The target is cytokinin riboside 5'-monophosphate phosphoribohydrolase from Veillonellaceae.

Target sequence: MTTYKNITVYCGSHFGNDGAFASLAARLGEALGKGGFHMIYGGGTVGLMGLAADAAMAAGGRVTGIIPRVFIEKEQAHRGITELLEVPDMVTRKQTLIESGDAFIVLPGGIGTLEELADTFSHYRIYAAPGSRPPILIANIDGIYDPLKVLFQNWLALGFIEKEDLSSIHFCSSLEEIMKILEK

Starting minibinder sequence: MESRRRAYRLKDGDLVLIYYTSIDEDGIEWFNVFVRDDNGEYEPYELSSEDELFKEILENVDELLKEVR

Predicted complex (target, then binder):
């Protein structure tokens, strides 16, 4: 039995320009589906998000998408997943994504993915003791999040965060590292 | 023509994801194809319906697992 069941996945609405990003998204989706995890994500079919969702569904997994009305066309809402929840706005989407997850995976992405990571980090820093915070697993493939890691280290050194704030933040360099944490 | 996303199981048990992207001026369909290599990584390909690799992949399909339009 694993500690984590409901896995919120944040990722880009584009594929990016590195084939390793697409490979990771597909492999993660497949692993979550085969592992019996419930994948929760933004509900679109575009880019890495759609690829991860498709792989999870193909592997027999359960997938819930949470999509605001303003993004139905732009992200091309995924109607082939287990459950698609349409919400009125981005505030509701972000809160629902956070509240649904036992653990959080951050795949390669852009500003929207960074926003989701930051919102989740900030939320649990405020509302949970360090020992009770869910893991945030940052997929640092080909160094895409190296600058973010440096920024967090600078914040620690400059006194804007504490060591305990980072205890639930994991920079992972492989799917194996991510799944090792999820399967504990 | 609407977007078309398919997931297949190949005869060896591996997953392949095939996403329709476009049709060109000659009527040839194009796809993004994600297929597992010997190392377990999903290699992305841009393939047409006329490409030999695309035809080989389809010849090795065992089962259509999902189709999303």
């Amino acid at each position: 039995m694993t500690t984590y069941k409901n896995i919120t996945v944040y990722c880009g609405s584009h594929f990016g320009n590195d084939g390793a990003f697409a490979s990771l998204a597909a492999r993660l989706g497949e692993a979550l589906g085969k592992g019996g995890f419930h994948m929760i994500y933004g509900g679109g079919t575009v880019g890495l998000m759609g690829l991860a969702a498709d792989a999870a569904m193909a592997a027999g997994g359960r997938v819930t998408g949470i999509i605001p009305r303003v993004f139905i066309e732009k992200e091309q809402a995924h109607r082939g997943i287990t459950e698609l929840l349409e919400v009125p706005d981005m505030v509701t989407r972000k809160q629902t994504l956070i509240e649904s997850g036992d653990a959080f995976i951050v795949l390669p992405g852009g500003i929207g993915t960074l926003e989701e990571l930051a919102d989740t980090f900030s939320h649990y820093r405020i509302y949970a003791a360090p020992g009770s915070r869910p893991p945030i697993l940052i997929a640092n493939i080909d160094g895409i999040y190296d600058p973010l890691k440096v920024l967090f280290q600078n914040w620690l050194a400059l006194g804007f965060i504490e060591k305990e704030d980072l205890s639930s933040i994991h920079f992972c360099s492989s799917l194996e590292e991510i799944m090792k944490i999820l399967e504990k | 023509m609407e977007s078309r996303r398919r997931a297949y199981r190949l005869k060896d048990g591996d997953l392949v994801l095939i996403y329709y992207t476009s049709i060109d001026e000659d009527g040839i369909e194009w796809f993004n194809v994600f297929v597992r290599d010997d190392n377990g990584e999903y290699e992305p390909y841009e393939l047409s319906s006329e490409d030999e690799l695309f035809k080989e992949i389809l010849e090795n399909v065992d089962e259509l697992l999902k189709e999303v339009r």

Every structure and outcome here is computed, so a prediction, not an assay, decides each verdict.

## Variant 1: Y42T+V68S

We take the starting design as our baseline. The binder's Y42 lies against the target's S23, A26 and R27, hydrogen bonding to E30 and, through its backbone, to S23. V68, near the binder's end, touches the target's H78 and G80.

In summary, Y42T+V68S is a large predicted setback, with no reliable bound pose. Both side chains shrink, probably giving up useful contact, but we cannot divide the blame.

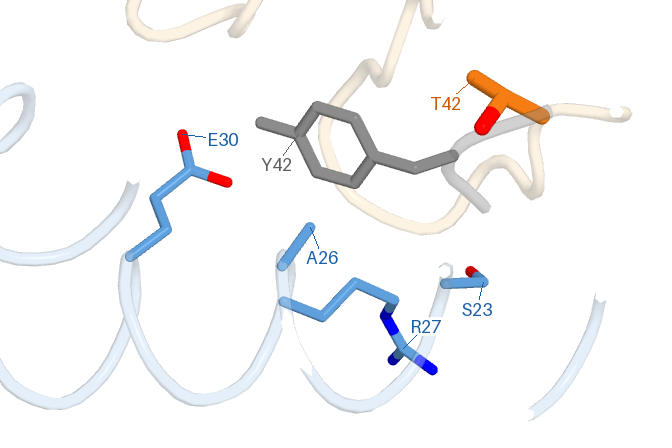
Y42T is laid onto the earlier pose near target S23, A26, R27 and E30, with the old side chain gray, the new one orange and target residues blue. Here and below, any dashes link polar atoms that lie close in one sampled model; the text follows the consensus of the predictions, so the two can differ.

## Variant 2: R5T

On the binder's first strand, R5 forms a salt bridge with the target's D54, rests against T45 and hydrogen bonds to that residue's backbone.

We can flag R5T as probably far looser than the baseline. The binder can no longer be placed with confidence. Threonine is short and uncharged, so the likely cost is losing arginine's reach and positive charge.

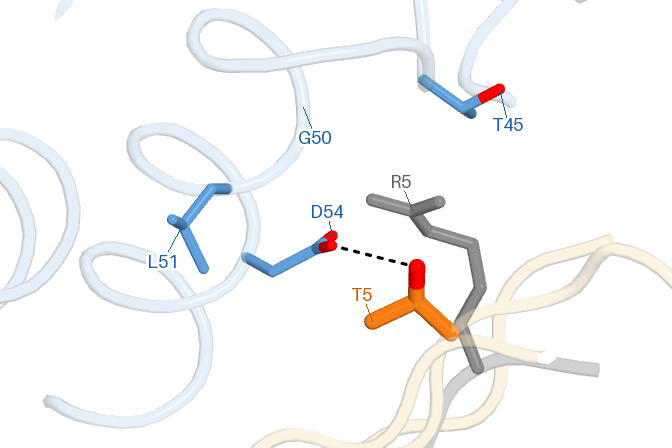
R5T is shown with target T45, G50, L51 and D54.

## Variant 3: V16A+E59D

V16 sits on the binder's second strand and E59 in its helix. Neither is in steady contact with the target.

After V16A+E59D, we expect a gain in affinity over the baseline, and both edits carry forward. The new residues make no lasting target contact either, so the contacts do not explain the gain.

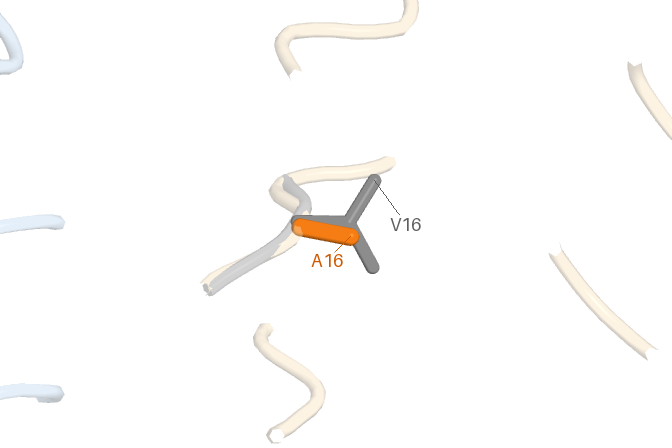
V16A is shown with no target residue near enough to draw.

## Variant 4: E46R

Now we reverse a charge on the binder's fourth strand, where E46 has no regular partner on the target.

Note that the E46R variant is predicted to bind less tightly than the baseline. R46 finds no steady partner either. Elsewhere, binder R5 gains a hydrogen bond to the backbone of target G50, and binder L17 meets target L51. These additions leave the loss unexplained, and they remind us that more contacts need not mean a better design.

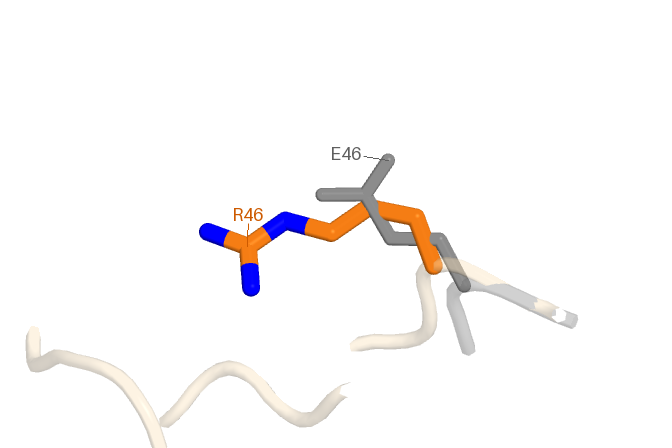
E46R is shown with no target residue within drawing range.

## Variant 5: F34L+R36H

Both edits fall on the binder's third strand. F34 nestles against the target's F15, A22 and L51. R36 forms a salt bridge with target E30 but also sits near the positively charged R27.

Following F34L+R36H, predicted binding falls far below the baseline, and no convincing pose emerges. Leucine may underfill the hydrophobic patch, while histidine, mostly neutral, would pair poorly with E30. Either could be responsible.

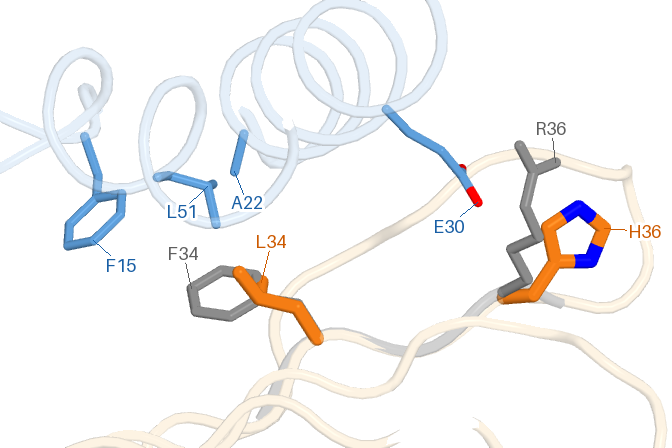
F34L+R36H is laid onto the earlier pose beside target F15, A22, E30 and L51.

## Variant 6: Y20L+R36K

Here the binder's R36, close to both E30 and R27 of the target, becomes lysine. Y20, a second-strand residue without steady target contact, becomes leucine.

The verdict on Y20L+R36K is a predicted improvement, and this becomes the baseline. K36 keeps the salt bridge to E30, and the close approach to R27 disappears. Relief of charge repulsion is a plausible reason, although Y20L may also contribute.

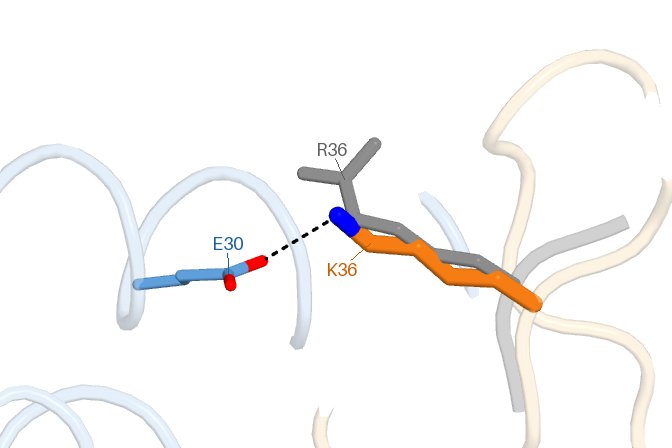
R36K is shown with target E30.

## Variant 7: K36H+P44H

The binder's K36 pairs with target E30, and P44, on its fourth strand, touches target G19. Both become histidine.

We flag K36H+P44H as probably much looser than the baseline, with no dependable pose to inspect. Histidine at 36 again accompanies a large loss, which suggests that the salt bridge matters, but we cannot rule out P44H.

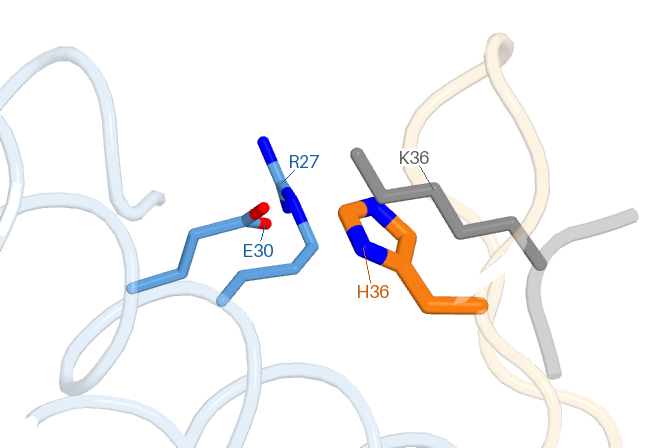
K36H is shown with target R27 and E30.

## Variant 8: E41Y

On the binder's fourth strand, E41 hydrogen bonds to the target's S23 and lies along R27, forming a salt bridge with it.

With E41Y, the binder is expected to lose affinity relative to the baseline. Tyrosine still leans on R27, but the salt bridge and hydrogen bond are gone. Apparently, touching that arginine is no substitute for those polar interactions.

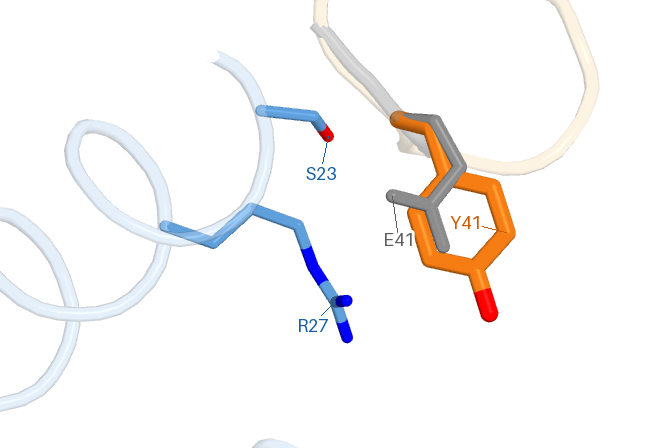
E41Y is shown with target S23 and R27.

## Variant 9: A7M+F34D

A7, on the binder's first strand, only grazes the target's A58. The binder's F34 covers the patch formed by target F15, A22 and L51.

The A7M+F34D variant is modelled as binding far less tightly than the baseline, and its placement is uncertain. Burying aspartate's charge among nonpolar side chains would be costly, making F34D the natural suspect, though the larger methionine could also interfere.

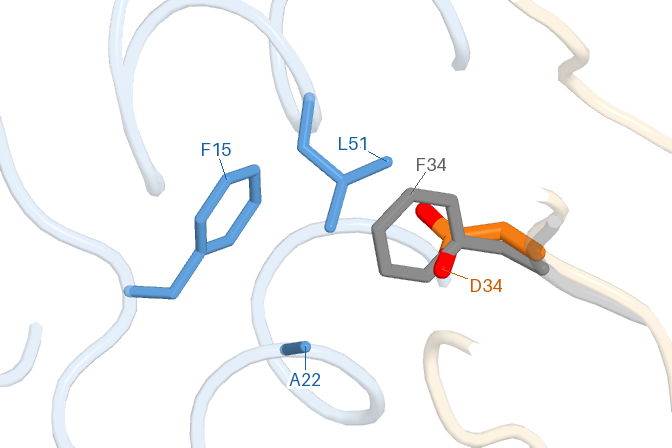
F34D is laid onto the earlier pose beside target F15, A22 and L51.

## Variant 10: F34S+L65E

This time F34, the binder's ring against target F15, A22 and L51, becomes serine. L65, which brushes target A58 from the fifth strand, becomes glutamate.

Following F34S+L65E, computed binding is sharply reduced from the baseline, leaving no trustworthy pose. A small polar serine probably leaves the hydrophobic patch uncovered, but the new charge at 65 may share the blame.

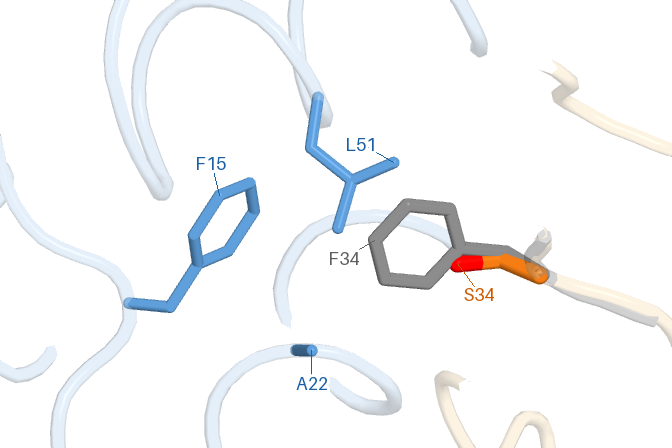
F34S is overlaid on the earlier pose with target F15, A22 and L51.

## Variant 11: Y42R

We return to the binder's Y42, which spans the target's S23, A26 and R27 and hydrogen bonds to S23 and E30.

In short, Y42R is a major predicted setback, and the complex has no well-defined arrangement. You might imagine arginine pairing with E30, but it would also bring positive charge near R27 and remove the ring that lies along the helix. This single edit suggests that tyrosine itself matters here.

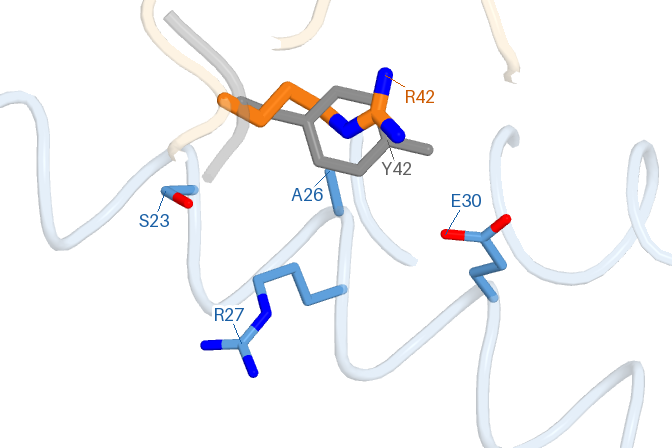
Y42R is laid onto the earlier pose beside target S23, A26, R27 and E30.

## Variant 12: D59K+K66I

D59, in the binder's helix, has no steady target contact. K66, on its fifth strand, touches the target's G80 and hydrogen bonds to its backbone.

We mark D59K+K66I as probably indistinguishable from the baseline, which stays as it is. K59 has no steady partner, while I66 trades G80 for the target's M57 and A58. Binder L17 also shifts its contact from target A55 to D54. New hydrophobic contact may offset the lost hydrogen bond.

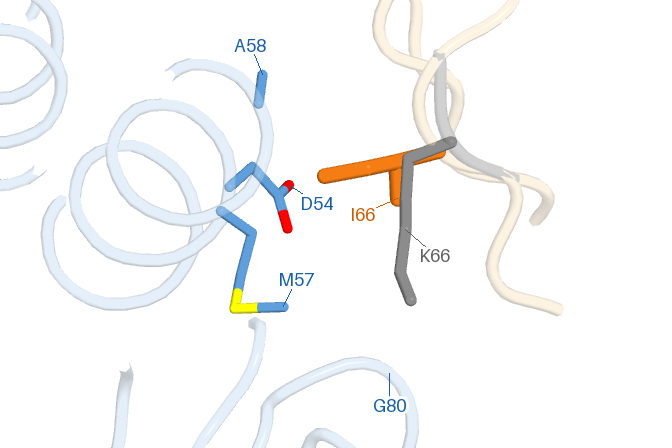
K66I is shown with target D54, M57, A58 and G80.

## Variant 13: F34W+P44Y

Both binder side chains grow here. F34 meets the target's F15, A22 and L51, and P44 rests against G19.

After F34W+P44Y, we expect about the same affinity as the baseline, and neither edit is kept. W34 holds F15 and L51 but loses A22, Y44 has no stable target contact, and binder L17 loses target A55. A large aromatic at 34 seems to preserve what matters, and the G19 contact looks dispensable in this pairing.

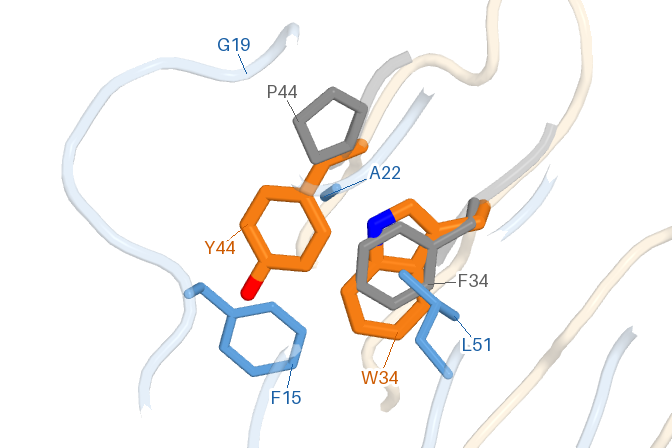
F34W+P44Y is shown with target F15, G19, A22 and L51.

## Variant 14: L17F

On the binder's second strand, L17 touches A55 in a target helix.

The L17F variant is predicted to bind more tightly than the baseline, and we carry it forward. F17 keeps A55 and also reaches the target's L51, D54 and A58. The broader ring probably fills space along the helix that leucine leaves open, and with only one edit, the credit is clear.

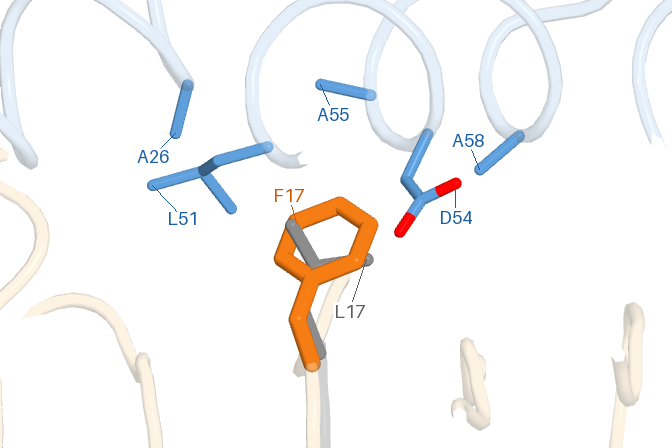
L17F is shown with target A26, L51, D54, A55 and A58.

## Variant 15: K36F+K66Y

Two binder lysines become aromatic. K36 supplies the salt bridge to target E30, and K66 contacts target G80, hydrogen bonding to its backbone.

Following K36F+K66Y, modelled binding drops far below the baseline, without a credible pose. Phenylalanine cannot form a salt bridge, and position 66 has already tolerated isoleucine, so K36F is the likelier cause, though it is not tested alone.

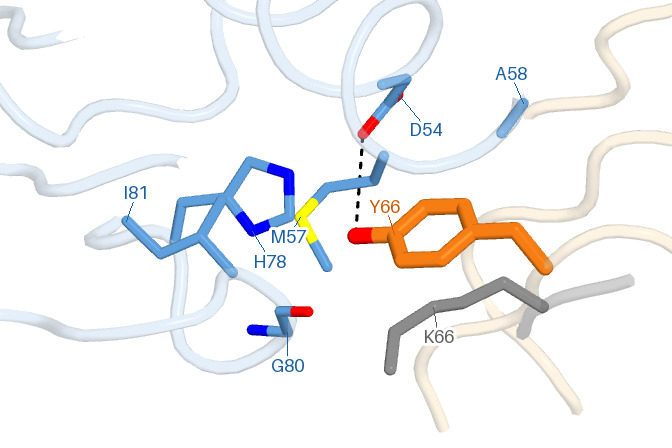
K66Y is shown with target D54, M57, A58, H78, G80 and I81.

## Variant 16: K66R

This edit keeps the positive charge of the binder's K66, which sits against target G80 and bonds to its backbone.

Our summary for K66R is a predicted neutral change, so lysine stays. Arginine retains the hydrogen bond, while its close packing shifts from G80 to the target's M57. The exchange appears roughly even.

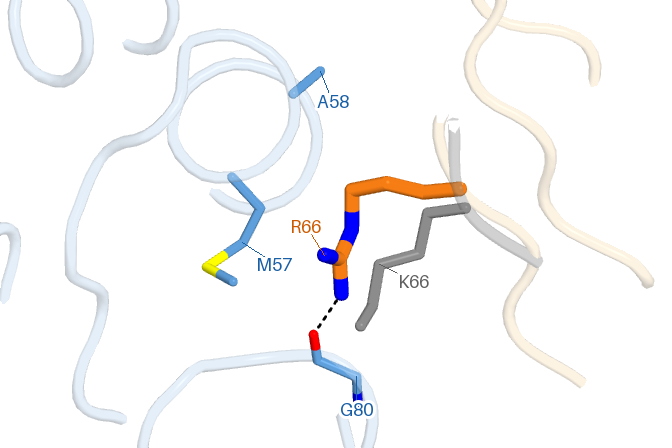
K66R is shown with target M57, A58 and G80.

## What the predictions favor

The best design is variant 14, which carries V16A+L17F+Y20L+R36K+E59D. It is predicted to be far better than the start, and its interface is modelled with confidence.

Final sequence: MESRRRAYRLKDGDLAFIYLTSIDEDGIEWFNVFVKDDNGEYEPYELSSEDELFKEILDNVDELLKEVR

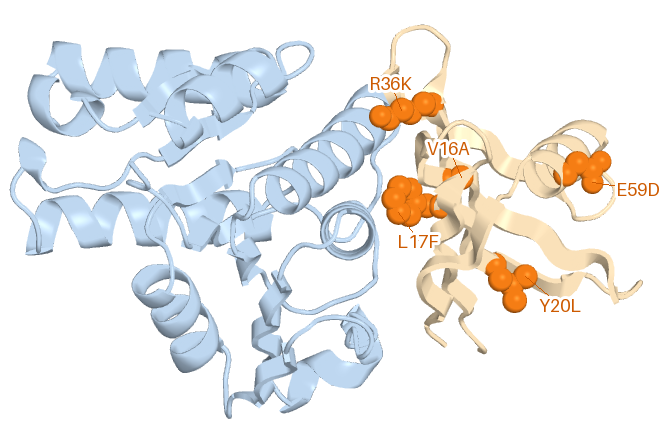
The final complex shows the target in pale blue and the binder in pale orange, with side chains that differ from the start as orange spheres.

So what does this target want? The predictions favor aromatic side chains over its hydrophobic surface: binder F17 along target L51, A55 and A58, and binder F34 against target F15, A22 and L51. Tryptophan appears tolerable at 34, whereas leucine, serine and aspartate all accompany large losses, always alongside another edit.

Around those rings, the predictions favor matched charges: binder R5 for target D54, binder E41 for target R27, and a positive residue at 36, perhaps preferably lysine, for target E30. They also favor tyrosine at 42, where it offers both a flat surface and a hydrogen bond. The binder's L15 and Y19 contact the target too, but go untested, and L65 and V68 are never edited alone.

Binder position 66 looks more forgiving, and 44 may be. The edits to avoid, on these predictions, are those that remove a salt bridge or replace an interface ring with something small or charged.